Biochemist: What is the target, and where does the binder sit?

Structural biologist: It is a Pseudomonadota protein of flavodoxin reductase (ferredoxin-NADPH reductase) family 1, possibly a single domain. Our nanobody covers a site made of strands, loops and a short helical stretch. All structures and outcomes are computed, with each effect judged by comparing modelled interfaces, so nothing is measured.

Biochemist: The target sequence is: MITEPDGTFITARQFPQMVRFTPSPLHDGLHLTAPDGSSSLVRFTDFTPQDAPTEVWGNHFTARVAPTVINQWLSGFFSRDVQLRWVGRS

The starting nanobody, numbered sequentially rather than by an antibody scheme, is: QVQLQESGGGLVQAGGSLRLSCAASGRNVIMVAAAWFRQTPGKEREFVAAIDLIFGQTLYADSVKGRLTISRGNAKNTVSLQMNVLKPDDTAVYYCAADVATPSDAGEYWGQGTQVTVSS

A model of the two together, with the target as the first chain:
């Protein structure tokens, strides 16, 4: 999921072009293709080991944050500071 | 114009199973995230489960872990809630909520709800 740095998830209303990203799941990670054709790969093990406070639809939980290079790449397309976050396995 | 429609509710005996579906209608519609909520009379709406459709992550209320499963549906722009080992306490109206985008319109949408009744 994509969040603001404070952990509030970003809606399609806030960024409608989010749907132009193409996620391709891998057994050990995620491959993302951006609207300009550039891509990034992130493995589940590349996320931070520290849990960060995260909120979705008023529910509070924790998630791990993607590497800075991935978040900077995404932030360029969003024209704002954003983070890719992962809740972890069930 | 985007509309969410829940289906799959009904009457089932305790210990039984139901599969709820939520479909987003509309032209060029993409669900980004979805959630299920439930409400019993006289109580506030309770979170059940959510799914991040970009990364495929799921989140559950503690009260439903291991019995209820949210997943992508078989059809495009559909999510499902598989409900197993149902109890009378699971009796509620179940609502689908979704974060939906189109090229010209995006927002948070809610269905009208589907009744699930679990008899002893």
């Amino acid at each position: 999921m994509i969040t603001e740095p404070d952990g509030t998830f970003i809606t399609a209303r806030q960024f409608p072009q989010m749907v132009r990203f193409t996620p391709s799941p891998l057994h050990d990670g995620l491959h993302l293709t951006a609207p300009d054709g550039s891509s990034s790969l992130v493995r589940f093990t590349d996320f931070t080991p520290q849990d960060a406070p995260t909120e979705v639809w008023g529910n509070h939980f924790t998630a791990r944050v993607a590497p800075t290079v991935i978040n900077q790449w995404l932030s360029g397309f969003f024209s704002r500071d954003v983070q890719l976050r992962w809740v972890g396995r069930s | 114009q985007v509309q969410l429609q829940e289906s799959g509710g009904g009457l089932v005996q305790a210990g039984g199973s139901l599969r709820l579906s939520c479909a987003a209608s509309g032209r060029n519609v993409i669900m980004v995230a979805a959630a299920w909520f439930r409400q019993t009379p006289g109580k506030e709406r309770e979170f059940v489960a959510a799914i991040d459709l970009i990364f495929g992550q799921t989140l559950y209320a503690d009260s439903v872990k291991g019995r209820l499963t949210i997943s992508r549906g078989n059809a495009k722009n559909t999510v499902s809630l598989q409900m197993n080992v149902l109890k009378p306490d699971d009796t509620a109206v179940y609502y689908c909520a979704a974060d939906v985008a189109t090229p010209s319109d995006a927002g948070e949408y809610w269905g009208q709800g589907t009744q699930v009744t679990v008899s002893s």

Each round swaps nanobody residues in the best design so far, the reference. Is E108R predicted to bind more strongly?

Structural biologist: Yes, it appears stronger and becomes the reference. In CDR3, E108 hydrogen-bonds to target W57. Arginine instead lies against both W57 and target R13, while CDR2 gains contacts. Its long, flat-ended side chain may pack well enough to offset the like charge.

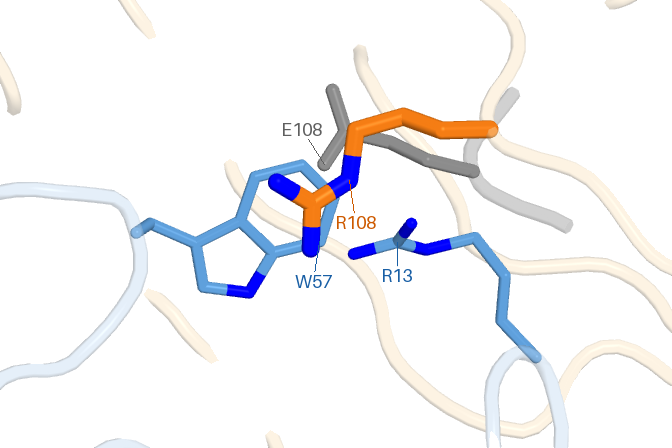
E108R beside target R13 and W57, with the old side chain gray, the new one orange and target residues blue. Dashes in these pictures mark polar contacts in a single prediction; the description keeps to bonds found in a majority of the models.

Biochemist: Estimate what Q57M, in the nanobody's CDR2, does to binding.

Structural biologist: It likely impairs it. Glutamine hydrogen-bonds to the backbone of target R85 and V87 and rests on W86. Methionine touches only target M1, and losing those polar anchors probably explains the drop.

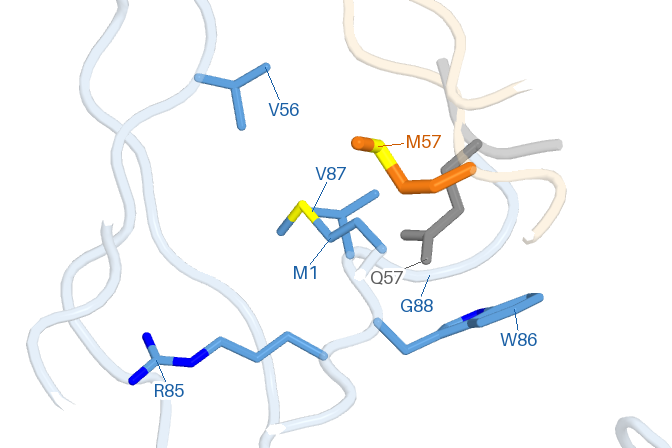
Q57M near target M1, R85, W86 and V87.

Biochemist: I'm curious whether I54A with R108L holds the target more firmly.

Structural biologist: Far less firmly, by prediction, with no reliable pose. In the reference, CDR2's I54 meets target V19 and R108 meets R13 and W57. Both swaps shorten a contacting side chain, so either could be responsible.

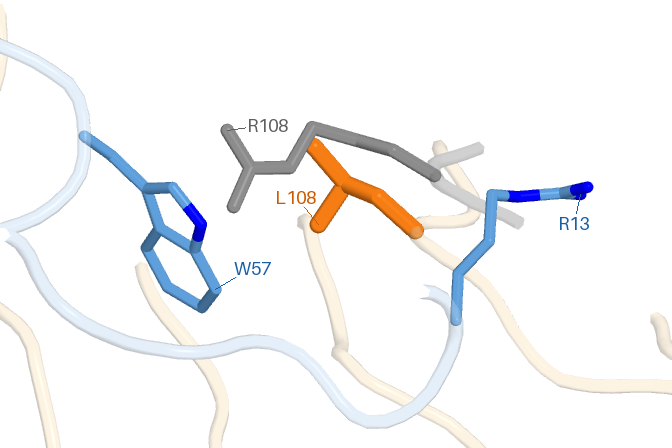
R108L with target R13 and W57.

Biochemist: How would you classify binding with Q57E and R108E?

Structural biologist: Decreased, in the model. E57 keeps the backbone bond to target V87 but trades R85 for M1. E108 recovers its hydrogen bond to W57 and leaves R13. Undoing the earlier gain could alone account for this.

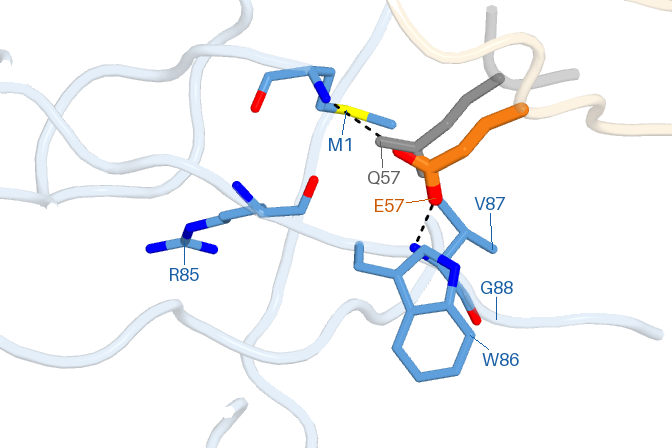
Q57E near target M1, R85, W86 and V87.

Biochemist: Is A97M with R108V predicted to be the better binder?

Structural biologist: No, predicted worse. In CDR3, M97 touches target W57 as alanine does, but V108 reaches neither R13 nor W57, and framework F37 loses W57 too. Valine may be too short, though methionine could contribute.

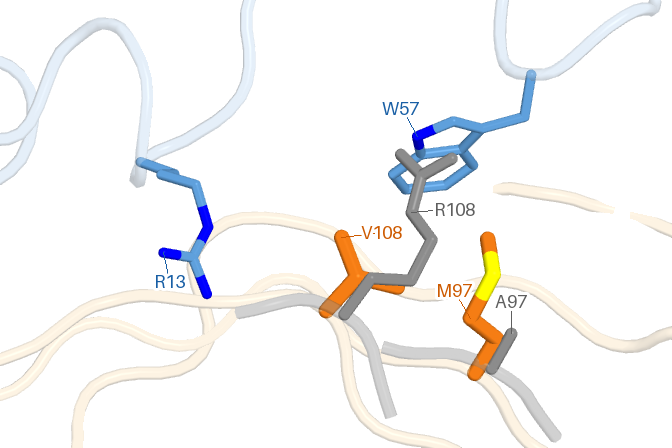
A97M and R108V with target R13 and W57.

Biochemist: Can V32K be regarded as beneficial?

Structural biologist: No, it is predicted to be very detrimental, and the complex cannot be placed confidently. V32 in CDR1 sits against target A12, where a long, charged lysine probably fits poorly.

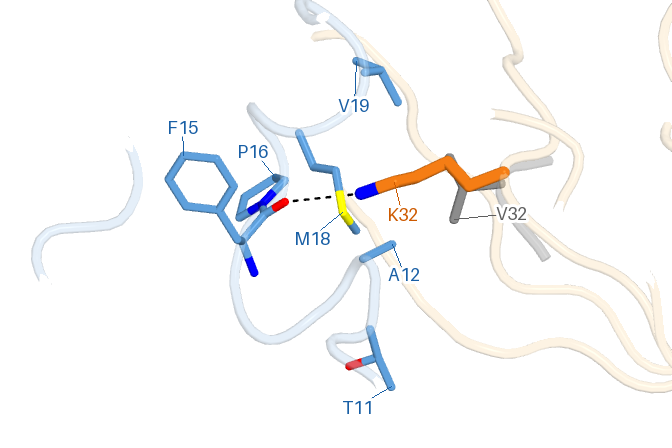
V32K near target A12, P16, M18 and V19.

Biochemist: Should V32T with A101L bind more strongly?

Structural biologist: Yes, it is predicted stronger, and both swaps enter the reference. Threonine, similar in shape to valine, keeps target A12. In CDR3, A101 only grazes A12, whereas leucine reaches P16 and V19 on the helix. That hydrophobic contact is a plausible cause, though neither swap is isolated.

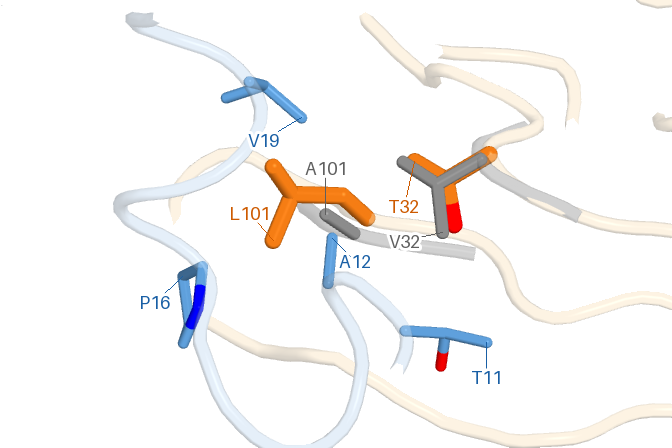
V32T and A101L with target A12, P16 and V19.

Biochemist: What is your estimate for V29I with A33D?

Structural biologist: Binding is likely maintained, so the reference stays. In CDR1, neither residue at 29 holds a lasting contact. A33 touches target F9 and T11; aspartate keeps F9 and hydrogen-bonds to W57. But nanobody D99 loses its bond to T11 and its contact with W57, perhaps cancelling the gain.

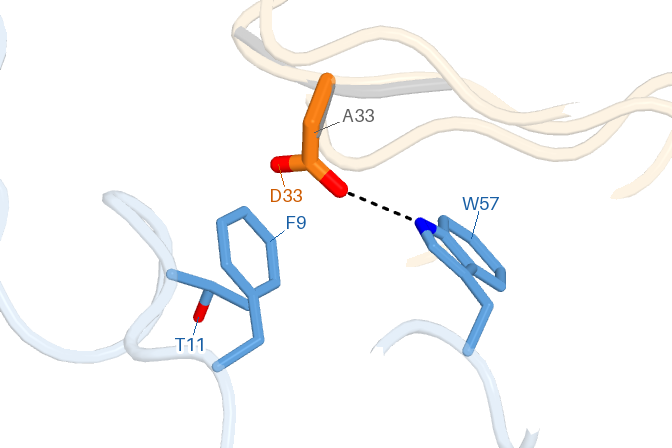
A33D among target F9, T11 and W57.

Biochemist: Would A35Y with A106D grip more firmly?

Structural biologist: No, the prediction is much weaker, without a trustworthy pose. A35 in CDR1 lies against target W57, and A106 in CDR3 against R13. Tyrosine may crowd the tryptophan, but I cannot separate the swaps.

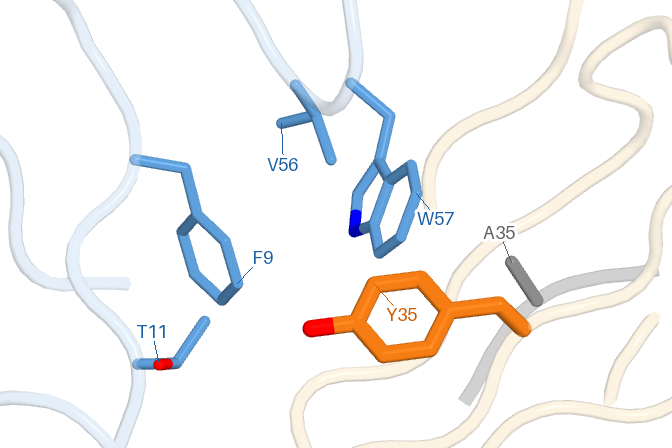
A35Y near target F9, V56 and W57.

Biochemist: Classify the effect of A33D with G56N.

Structural biologist: Predicted binding is increased, and this becomes the reference. D33 again gains the bond to target W57 while D99 loses contacts. Nanobody F55 now reaches target L84, and L101 adds A12. Position 56 has no stable contact before or after, so asparagine may act by shaping CDR2, but the contacts don't settle it.

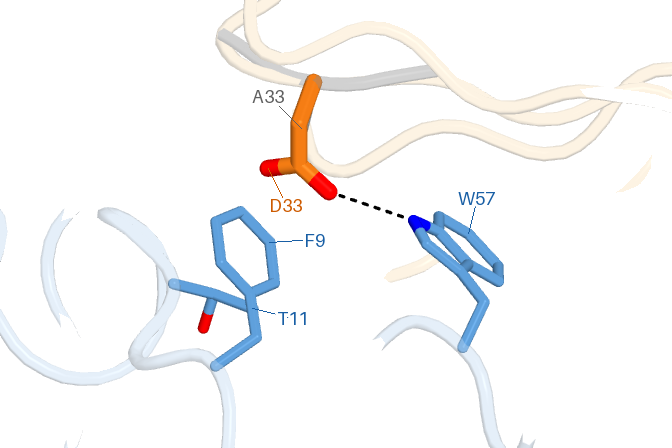
A33D with target F9, T11 and W57.

Biochemist: Does L59V with A97L make a better binder?

Structural biologist: No, predicted far worse. CDR2's L59 spans target V56, F61 and V87, and valine loses V56. L97 still touches target W57, but D33's bond to it disappears, as does Q57's to R85. Shorter reach at 59, crowding at 97, or both may be responsible.

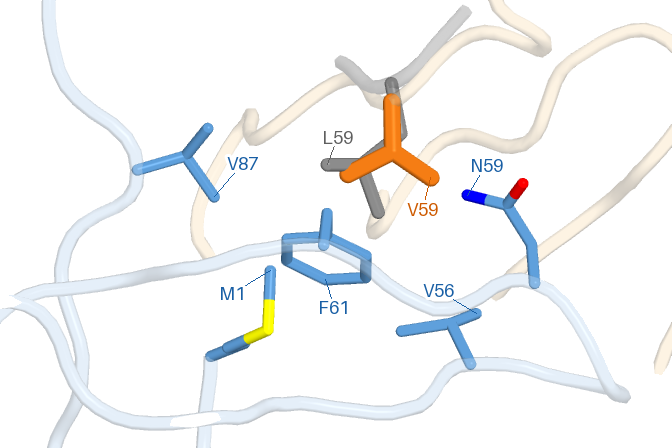
L59V near target V56, F61 and V87.

Biochemist: Is R108K beneficial?

Structural biologist: No, detrimental in the model. Lysine keeps target W57 but leaves R13, and framework F47 loses target F61. The charge is unchanged, which suggests arginine's shape matters.

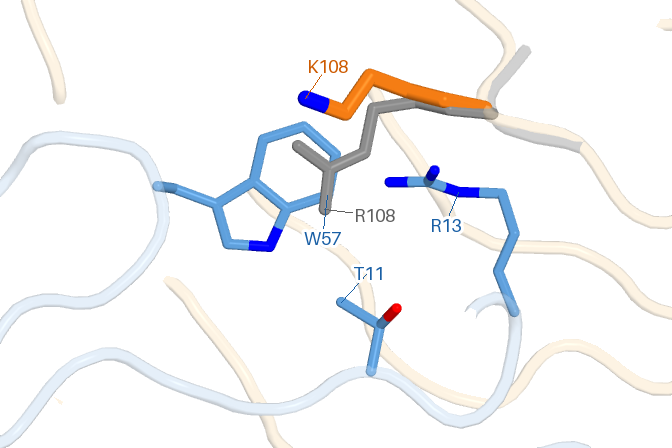
R108K with target T11, R13 and W57.

Biochemist: Is A35D predicted to bind more strongly?

Structural biologist: No, far more weakly, with no dependable pose. Where alanine meets target W57, aspartate would probably bury a charge against the ring.

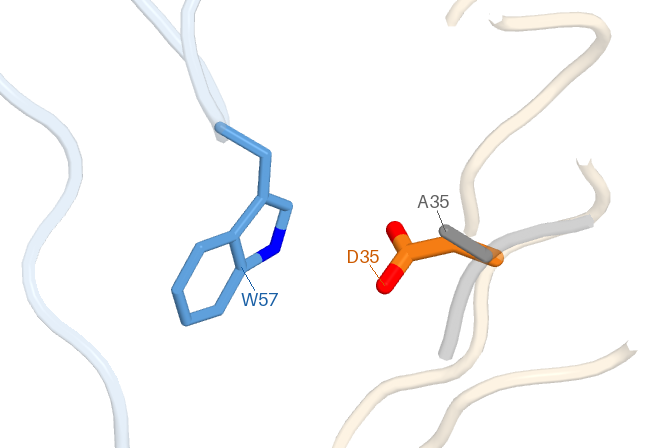
A35D beside target W57.

Biochemist: Estimate the effect of R108P.

Structural biologist: It likely impairs binding. Proline retains target W57 but loses R13, presumably for lack of reach. Nanobody F47 and F55 also lose target F61 and L84, respectively.

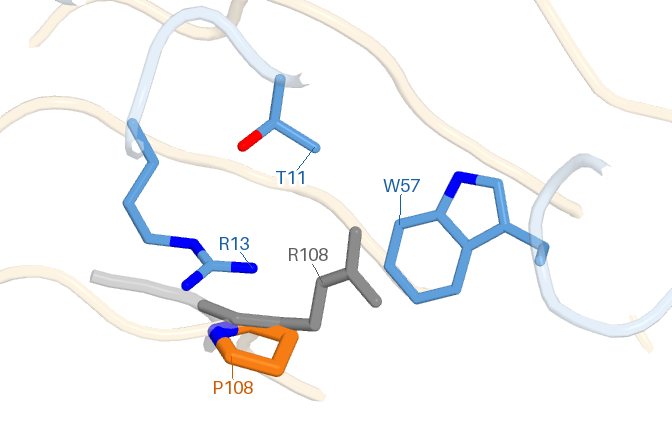
R108P with target T11, R13 and W57.

Biochemist: I wonder whether L101V with R108K binds more firmly.

Structural biologist: Much less firmly, as modelled. Of leucine's partners, target A12, P16 and V19, valine keeps only V19. K108 here retains both R13 and W57. Lysine alone costs less, so shortening 101 probably adds to the damage.

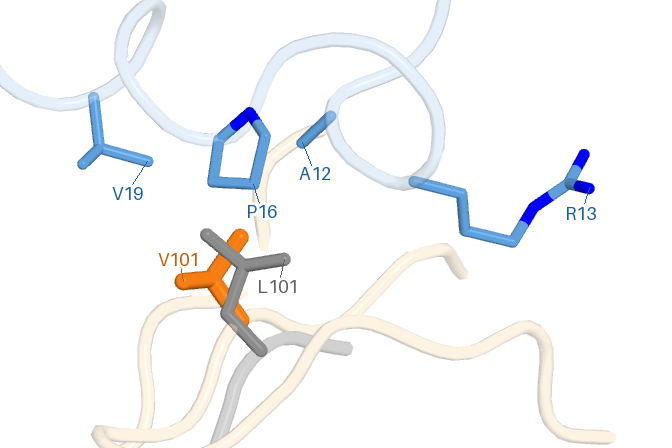
L101V near target A12, P16 and V19.

Biochemist: How do you classify T58Y with D99E?

Structural biologist: A large predicted decrease. Either residue at CDR2 position 58 just brushes target V87. CDR3's D99 touches T11 and forms a salt bridge with R13; glutamate keeps only T11, and R108 also loses R13. The bridge may need aspartate's length, though tyrosine could share the blame.

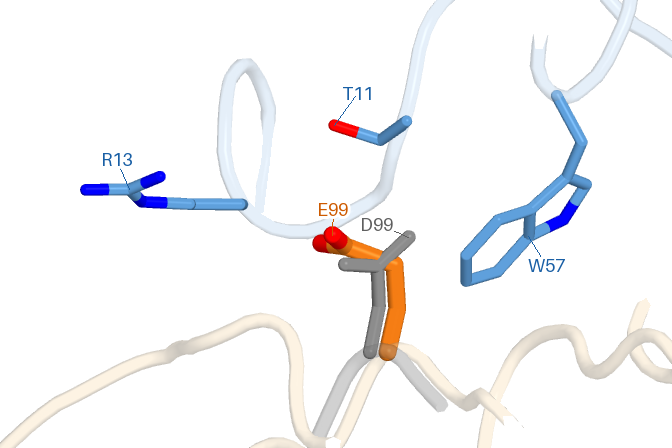
D99E with target T11, R13 and W57.

Biochemist: Is G107S with R108E the better binder?

Structural biologist: No, predicted worse. Serine, like glycine, hardly meets target R13. E108 keeps W57 and replaces the like-charge pairing with a salt bridge to R13, so the contacts don't explain the loss. An attractive charge pair is no guarantee of a gain.

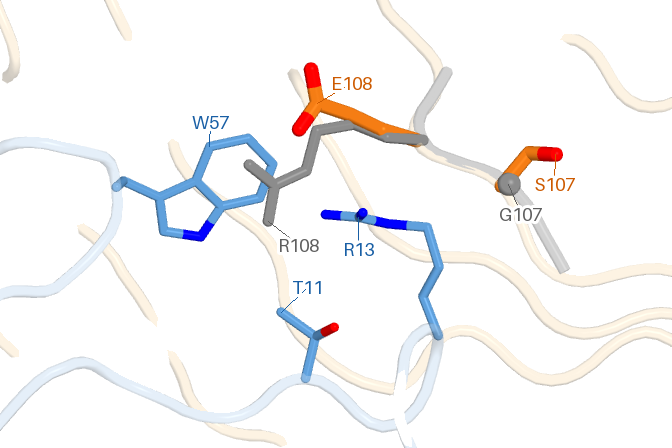
G107S and R108E with target T11, R13 and W57.

Biochemist: Can A35V with L59I be considered beneficial?

Structural biologist: No, it is predicted to be inconsequential, and the reference stays. V35 touches target W57 as alanine does. I59 keeps V56 and F61 and trades V87 for M1, while Q57 loses its bond to R85. These modest nonpolar changes seem tolerated together.

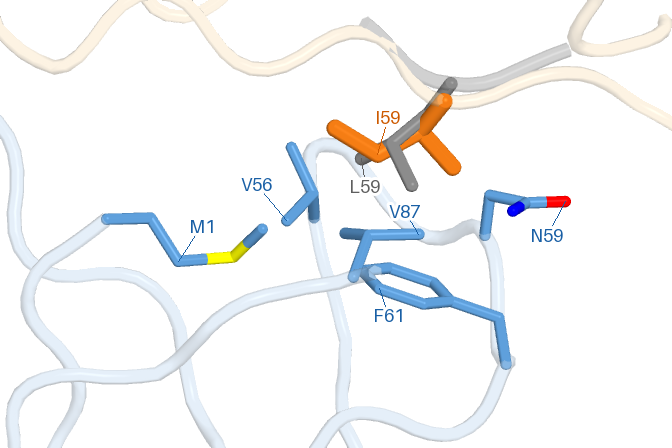
L59I near target M1, V56, F61 and V87.

Biochemist: Which design comes out best overall?

Structural biologist: The one carrying V32T, A33D, G56N, A101L and E108R. It is predicted to bind far better than the start, with a confidently modelled interface.

Its sequence is: QVQLQESGGGLVQAGGSLRLSCAASGRNVIMTDAAWFRQTPGKEREFVAAIDLIFNQTLYADSVKGRLTISRGNAKNTVSLQMNVLKPDDTAVYYCAADVLTPSDAGRYWGQGTQVTVSS

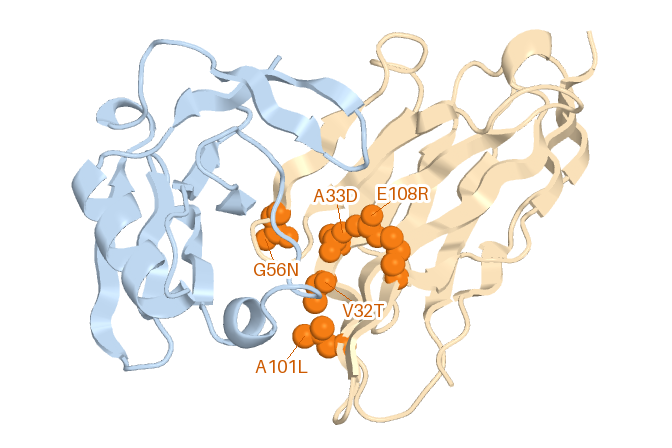
The final complex, with the target pale blue, the nanobody pale orange and side chains that differ from the start as orange spheres.

Biochemist: So what does this target want from a binder?

Structural biologist: The predictions favor enclosing target W57 with small nonpolar residues at nanobody 35 and 97, framework F37 and F47, and a hydrogen bond from D33. At target R13, they favor D99 for the salt bridge and arginine at 108, ahead of every alternative tried.

Along the target's helical stretch, they favor a compact residue at 32, isoleucine at 54 and leucine at 101. On the strands, the best model has F55 in a hydrophobic patch including M1 and L84, Q57 bonding to the backbone, and leucine at 59, where isoleucine also appears acceptable.

They disfavor lysine at 32, aspartate at 35 and methionine at 57. With less certainty, since these swaps come paired, they also argue against bulk at 35 or 97, lengthening 99, and shortening 54, 59 or 101.